# Changing a nanobody against glycerol-3-phosphate cytidyltransferase

A proline sits on a short strand of bacterial glycerol-3-phosphate cytidyltransferase, offering a nonpolar ring on a surface rich in glutamates. This was the site a nanobody faced as a script changed its residues. Every structure here was modelled, and every binding outcome is a prediction drawn from those models rather than a measurement.

Target sequence: MKKYRVGYTTGVFDMFHVGHLNILRKAKEQCDYLIVGVSTDELVREYKNKTPIIPFEERSEIVRSIDCVDKVIPQVNRDKYEAWKELKFDVMFVGDDWKGKPLFMKVEDDFRKVGVEVVYFPYTKDTSSTILREKLSVL

Starting nanobody: QVQLQESGGGLVQAGGSLRLSCAVSGINSSKLDMYWYRQAPGKQRELVAIITRSDTIYYADSAKGRFTISRDNTKNTVYLQMDNLKPEDTAVYYCNATWGKLSYWGQGTQVTVSS

A model of the two together, with the target as the first chain:
């Protein structure tokens, strides 16, 4: 058995590329069952002020097809504790660009009380998605 | 095997109402995240509403305030109540369900809103 039974991570997964795949594989190396939340278009617009290039339905279908992903759910809000109450995961995998931010310090405190660990992955800036968007804008 | 069957579509005048149903067979609907999508002629399919297996509800901007999604697990059915319909709501409406890695689609039901 791996270190954790059930793991959870979230993302937009727009224009899915190997960087996304590697993050999911790193998460799956640490848990027996990997749940992935895929952000709806409106959620992304709300906090990133832009619309994903690939619609939610297609982003979800792509992620659902990845071998190391065991379950996909719609991420319709950013409430991590409500997600835990429904999904009962043992670990949440997060990009390390969130480490130390007040929202995630509270998430860490809340999860510690219920035996849920927060694991930060090294944030490899998503420059390939940025570069792809720039190249598409000049076509 | 899991099947979704939409019903309740039809022709309605602007300002009217329709209730769509999505009957689920082959699985208990309480295990599913359920979605309504729609596709107008010549347009991409777009998300309308979600009700998760825990009854968390989400609406696309085009549906807020006019549409209501609900689930009756005793009837294994999900509903979309559409009020104050407009001609731009004319589309084929699809029910979609996901469970784990699996995704299931209905065949769709036509909604036509006349001026």
């Amino acid at each position: 058995m791996k270190k954790y039974r059930v793991g959870y991570t979230t993302g937009v997964f727009d224009m899915f590329h190997v960087g996304h795949l590697n993050i999911l594989r790193k998460a799956k190396e640490q848990c027996d069952y990997l749940i992935v939340g895929v952000s709806t278009d409106e959620l992304v617009r709300e906090y990133k002020n832009k619309t994903p290039i690939i619609p939610f339905e297609e982003r979800s279908e792509i992620v659902r097809s990845i071998d190391c992903v065991d379950k996909v759910i719609p991420q319709v809000n950013r409430d991590k504790y409500e997600a835990w109450k429904e999904l009962k995961f043992d670990v949440m995998f997060v990009g390390d660009d969130w480490k130390g931010k007040p929202l995630f310090m509270k998430v860490e405190d809340d999860f510690r009380k219920v035996g849920v660990e927060v694991v930060y992955f090294p944030y490899t800036k998503d420059t390939s998605s940025t570069i792809l968007r720039e190249k598409l804008s000049v076509l | 095997q899991v099947q979704l069957q939409e019903s309740g579509g039809g022709l309605v005048q602007a300002g009217g109402s329709l209730r769509l149903s999505c009957a689920v067979s082959g699985i208990n609907s309480s295990k599913l995240d359920m979605y309504w999508y729609r596709q107008a002629p010549g347009k991409q399919r777009e998300l309308v509403a979600i009700i998760t297996r825990s009854d968390t509800i989400y609406y696309a901007d085009s549906a807020k305030g006019r549409f209501t999604i609900s689930r009756d697990n005793t009837k294994n059915t999900v509903y979309l109540q559409m009020d104050n319909l407009k001609p731009e709501d004319t589309a084929v409406y699809y029910c979609n369900a996901t469970w784990g890695k699996l995704s299931y689609w209905g065949q769709g039901t036509q909604v036509t809103v006349s001026s």

Numbering is sequential along each chain, not by an antibody scheme. Each variant was built on the running best and compared with it.

## D33L and S103G

The nanobody's CDR1 Asp33 rested on that proline, target Pro74, near the like charge of target Glu86. CDR3 Ser103 grazed target Arg64. Predicted binding was greatly reduced, and the starting design stayed. No reliable pose emerged to show which change was responsible.

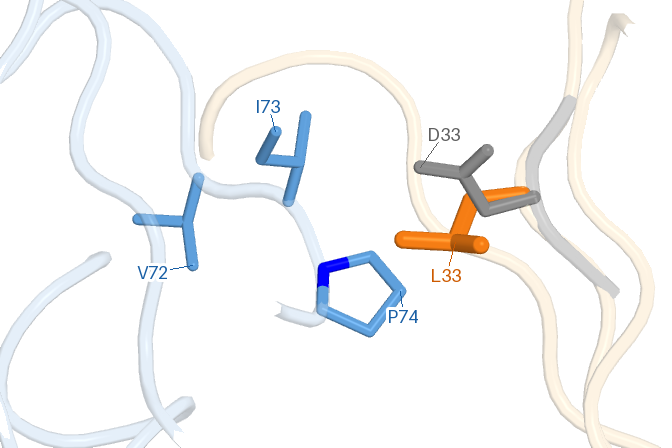
D33L is overlaid on the earlier pose by target Val72, Ile73 and Pro74, with the old side chain gray, the new orange and the target blue. Here and below, any dashes link polar atoms that lie close in one sampled model; some don't hold up in repeat predictions, and the text doesn't count them.

## R53D and Y58H

In CDR2, Arg53 formed a salt bridge with target Glu86 but lay near the positive target Lys71. Tyr58 lay against target Thr40, Glu42 and Val76, hydrogen bonding to the glutamate. Predicted affinity increased, and both changes were kept. Asp53 paired with Lys71, His58 preserved the tyrosine's contacts, and nanobody Thr56 gained a hydrogen bond to Glu86. Relieving repulsion may have helped, though neither change was tested alone.

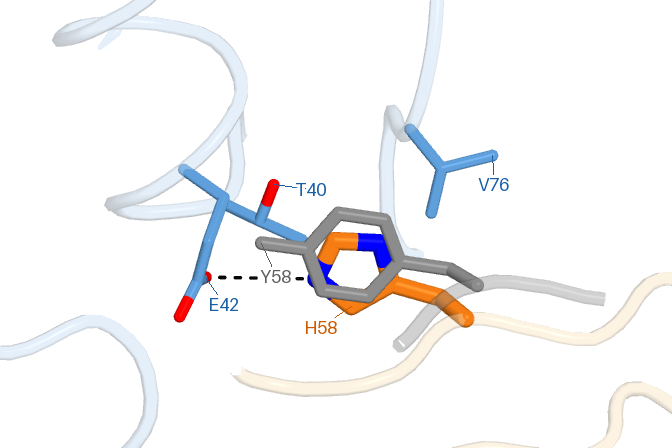
Y58H is shown with target Thr40, Glu42 and Val76.

## D33Y

Nanobody Asp33 now only brushed target Val72, Ile73 and Pro74. With tyrosine there, predicted binding improved, giving a new running best. The ring packed against Ile73 and Pro74, which probably suit it better than a charged group. The gain came even though nanobody His58 lost touch with target Thr40 and Glu42.

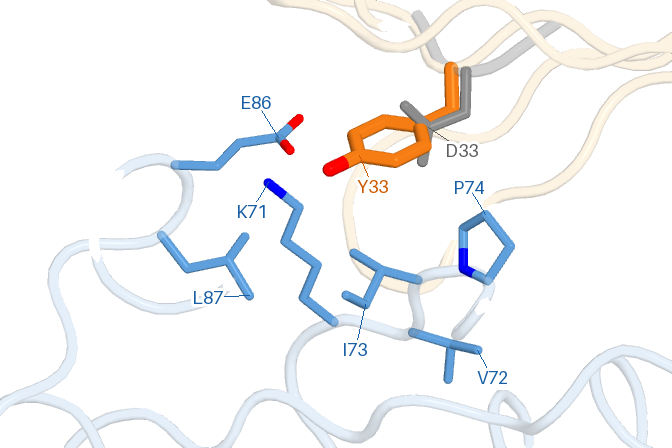
D33Y is shown with target Ile73, Pro74 and their neighbors.

## H58V

Nanobody His58 was left touching target Val76. Valine lowered predicted affinity and was dropped. It still met Val76, while CDR3 contacts shifted. The contacts give no clear explanation, though valine cannot hydrogen bond to target Glu42 as tyrosine and histidine had in earlier models.

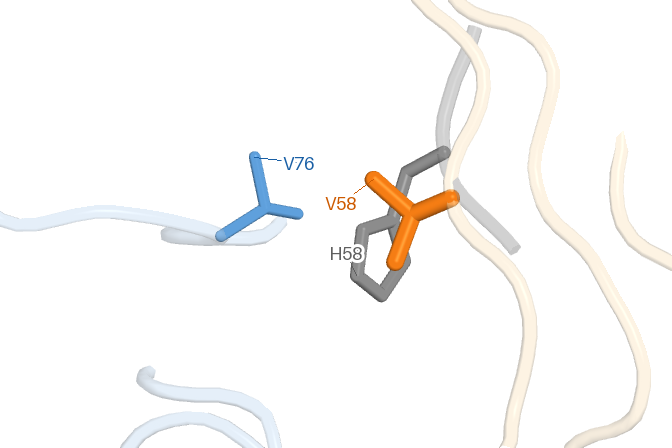
H58V is shown beside target Val76.

## Y59F

CDR2 Tyr59 had no lasting contact with the target. Predicted binding was essentially unchanged, so tyrosine stayed. Phenylalanine made no steady contact either, suggesting that the hydroxyl mattered little.

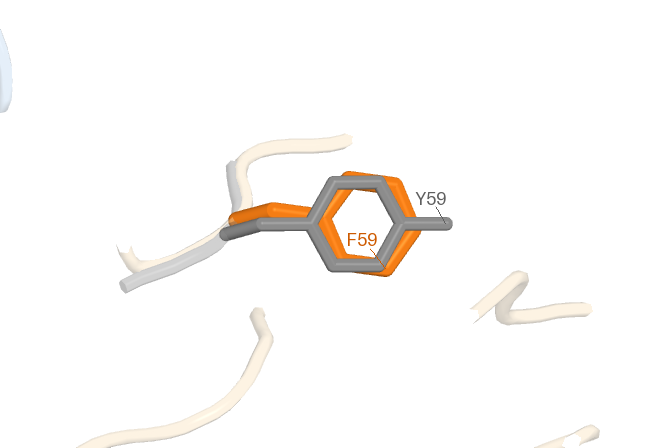
Y59F is shown with no target residue close enough to draw.

## T52I and S54T

CDR2 Thr52 and Ser54 both hydrogen bonded to target Glu86. Predicted affinity fell sharply, and the pair was rejected. The model gave no trustworthy pose. Losing a hydroxyl at 52 or adding a branch at 54 could have disturbed the fit around the glutamate.

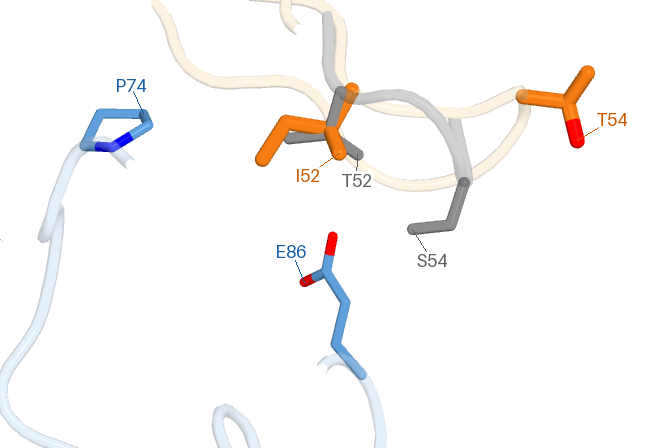
T52I and S54T are overlaid on the earlier pose near target Pro74 and Glu86.

## S54A and T56S

Nanobody Ser54 hydrogen bonded to target Glu86, which Thr56 only skimmed. This variant left predicted binding about level and was not adopted. Ala54 packed against Glu86, and Ser56 remained marginal. The serine's hydrogen bond therefore seemed dispensable, at least with a small replacement.

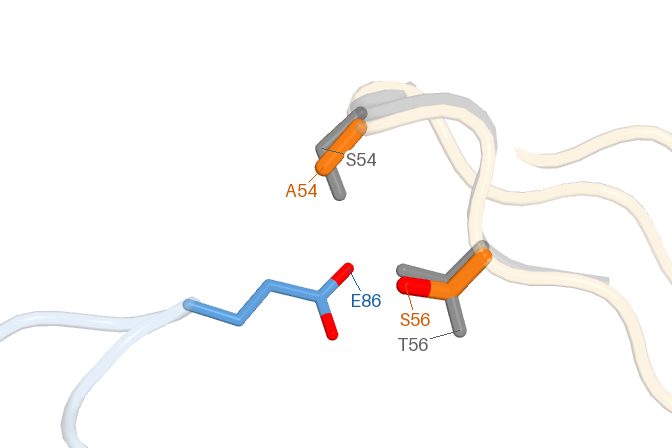
S54A and T56S are shown with target Glu86.

## T52V and S54F

These changes again replaced the nanobody's Thr52 and Ser54, hydrogen bond donors to target Glu86. The result was a large drop in predicted affinity, and the running best stood. No dependable pose was found. Both hydroxyls were gone and a bulky ring had arrived, but their effects could not be separated.

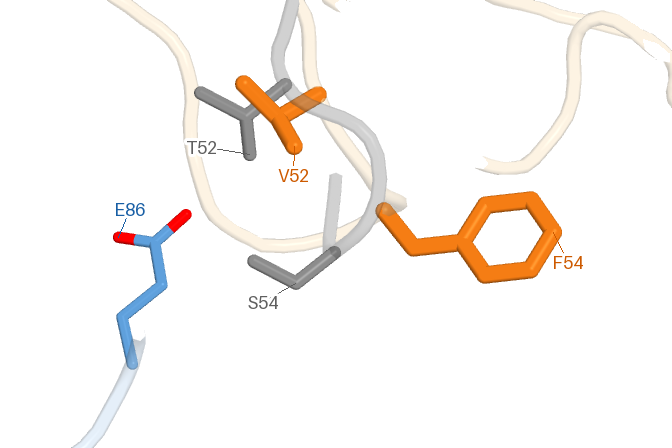
T52V and S54F are overlaid on the earlier pose beside target Glu86.

## S54R and T56F

Nanobody Ser54 bonded to target Glu86, with Thr56 at the edge of contact. Predicted binding was reduced, and neither change was kept. Phe56 of the nanobody packed on Glu86, but Arg54 approached the positive target Lys88, and nanobody Tyr35 lost contact with the target's own Phe56. Repulsion and added bulk may both have contributed.

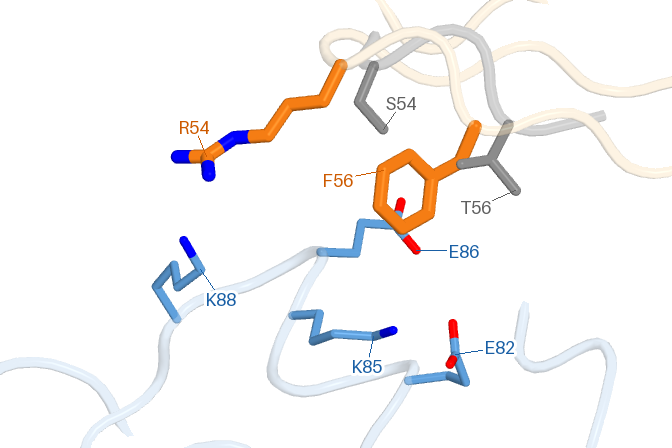
S54R and T56F are shown with target Glu82, Lys85, Glu86 and Lys88.

## G100H

CDR3 Gly100 lightly touched target Arg64, Asp70, Lys71 and Val72. Histidine raised predicted affinity and entered the running best. It packed against the target's Tyr33 and hydrogen bonded to it, while nanobody Lys101 rearranged its contacts. A polar ring plausibly reached a partner that glycine, lacking a side chain, could not.

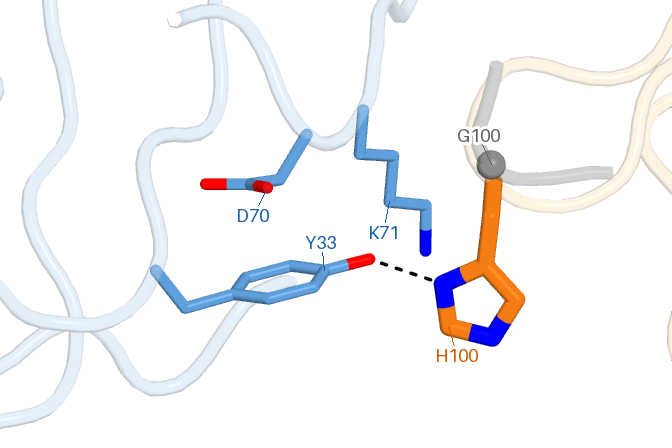
G100H is shown with target Tyr33, Asp70 and Lys71.

## I50L and D53S

In CDR2, Ile50 packed on target Pro74, while Asp53 by now barely reached target Lys71. Predicted affinity held roughly steady, and the running best was retained. Leu50 kept the proline contact, and Ser53 grazed target Glu86. The earlier salt bridge at 53 was apparently not essential.

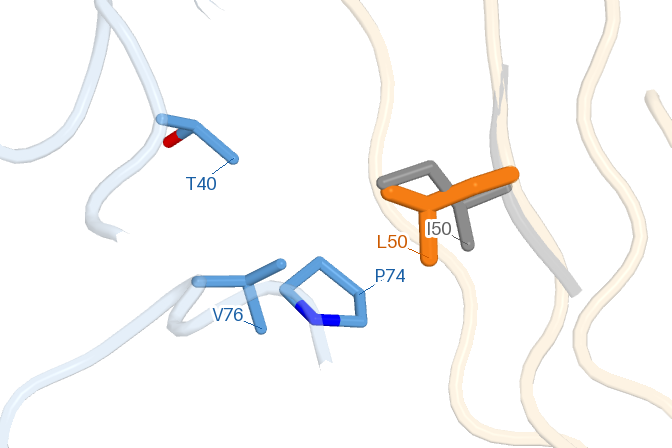
I50L is shown with target Thr40, Pro74 and Val76.

## T52R

Nanobody Thr52 made only glancing contact with target Glu86 in the running best. Arginine greatly reduced predicted binding and was discarded. The nanobody adopted a different pose, with Arg52 forming a salt bridge to target Glu61 near the like-charged target Arg64. The long side chain probably did not fit the original arrangement.

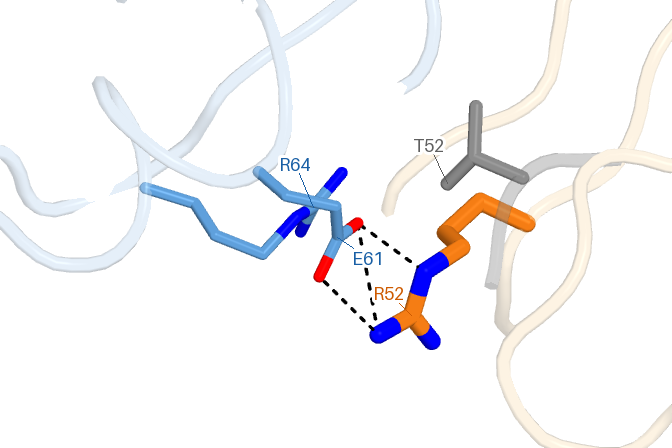
T52R is shown near target Glu61 and Arg64, with the old binder overlaid on the new pose.

## S54G and H100G

Nanobody Ser54 hydrogen bonded to target Glu86, and His100 engaged target Tyr33. Predicted affinity decreased, so both were retained. Gly54 made no steady contact, and Gly100 formed a backbone hydrogen bond with target Val72. Reversing the earlier histidine gain likely explained at least part of the loss.

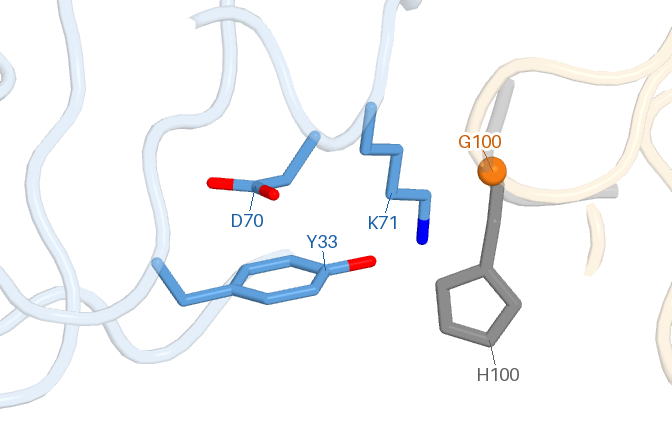
H100G is shown with target Tyr33, Asp70 and Lys71.

## S29F and Y33I

In CDR1, Ser29 had no steady target contact, while Tyr33 packed on target Ile73 and Pro74. Predicted binding improved, and both changes were carried forward. Phe29 stayed clear of the target, and Ile33 kept the packing. Nanobody Ile50 gained target Phe56, and His58 regained target Thr40 and Glu42. The smaller isoleucine may have let the surfaces settle together, though an indirect effect of Phe29 remains possible.

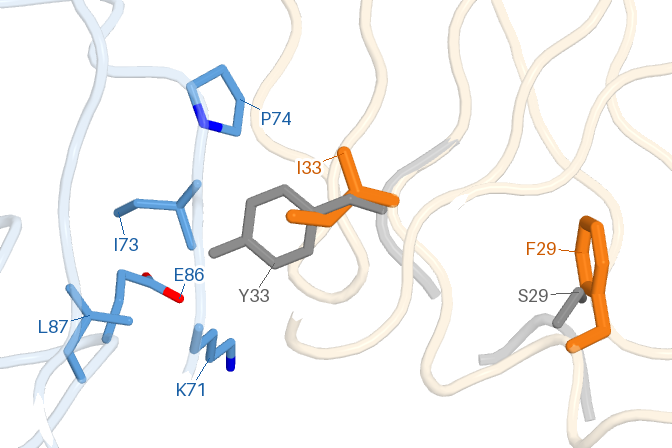
Y33I and S29F are shown, with target Ile73, Pro74 and their neighbors.

## K101Y

CDR3 Lys101 lay against target Arg64 and hydrogen bonded to the backbone of target Ile66 and Val69. Tyrosine decreased predicted affinity, so lysine stayed. The ring only brushed this region, and the bonds disappeared. Lysine's flexible chain and amino group seem better suited to reaching backbone carbonyls.

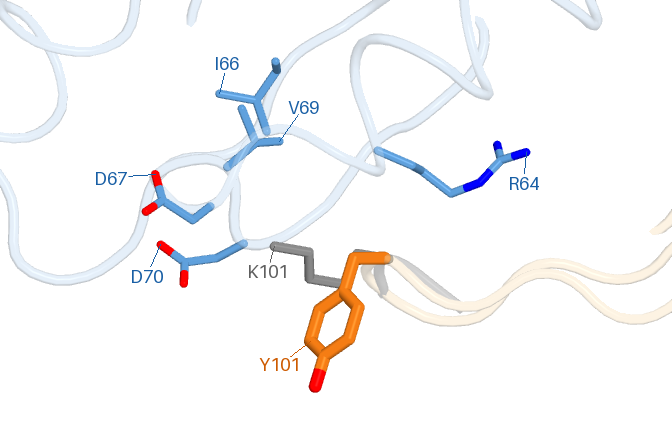
K101Y is shown with target Arg64, Ile66, Asp67, Val69 and Asp70.

## T56V and H58L

Nanobody Thr56 grazed target Val76, while His58 packed on target Thr40, Glu42 and Val76 and hydrogen bonded to Glu42. Predicted binding dropped steeply, and the pair was set aside. Val56 barely met target Glu86, Leu58 made no steady contact, and nanobody Ser54 lost its bond to Glu86. Removing the polar ring is a plausible cause, consistent with H58V, but it was not isolated.

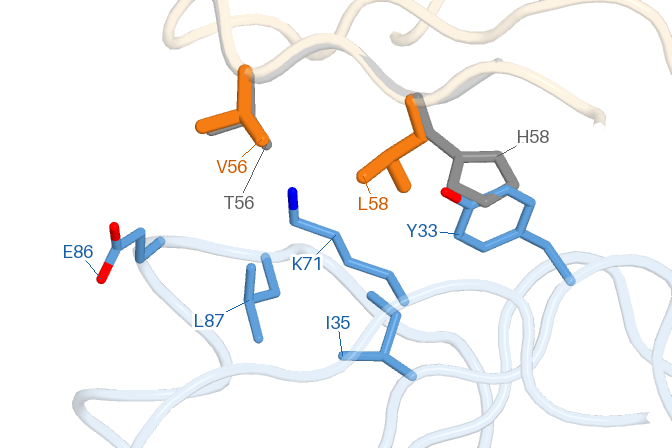
H58L and T56V are shown near target Tyr33, Lys71 and Glu86, with the old binder overlaid on the new pose.

## What this target wants

The best design carried S29F, D33I, R53D, Y58H and G100H. It had a confidently modelled interface and much higher predicted affinity than the start.

Final nanobody: QVQLQESGGGLVQAGGSLRLSCAVSGINFSKLIMYWYRQAPGKQRELVAIITDSDTIHYADSAKGRFTISRDNTKNTVYLQMDNLKPEDTAVYYCNATWHKLSYWGQGTQVTVSS

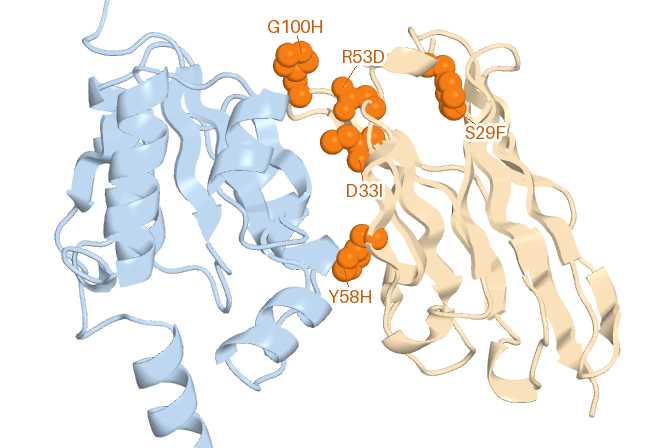
The final complex shows the target in pale blue, the nanobody in pale orange and the changed side chains as orange spheres.

The predictions favor nonpolar packing over target Ile73, Pro74 and Phe56, supplied by isoleucines at nanobody positions 33 and 50 alongside Tyr35. Around that patch, they favor polar rings at 58 and 100 for target Glu42 and Tyr33, and lysine at 101 for the backbone of target Ile66 and Val69. Framework Tyr37 and Trp105 packed on target Glu57, and framework Asp61 paired with target Arg45, but these were never varied.

Near target Glu86, the predictions favor threonine at nanobody position 52 and a small residue, serine or alanine, at 54. They argue against arginine at 52, aliphatic side chains at 58 and tyrosine at 101. Bulk at 54 and positive charges near target Lys71 or Lys88 also look best avoided, though that evidence came from paired changes.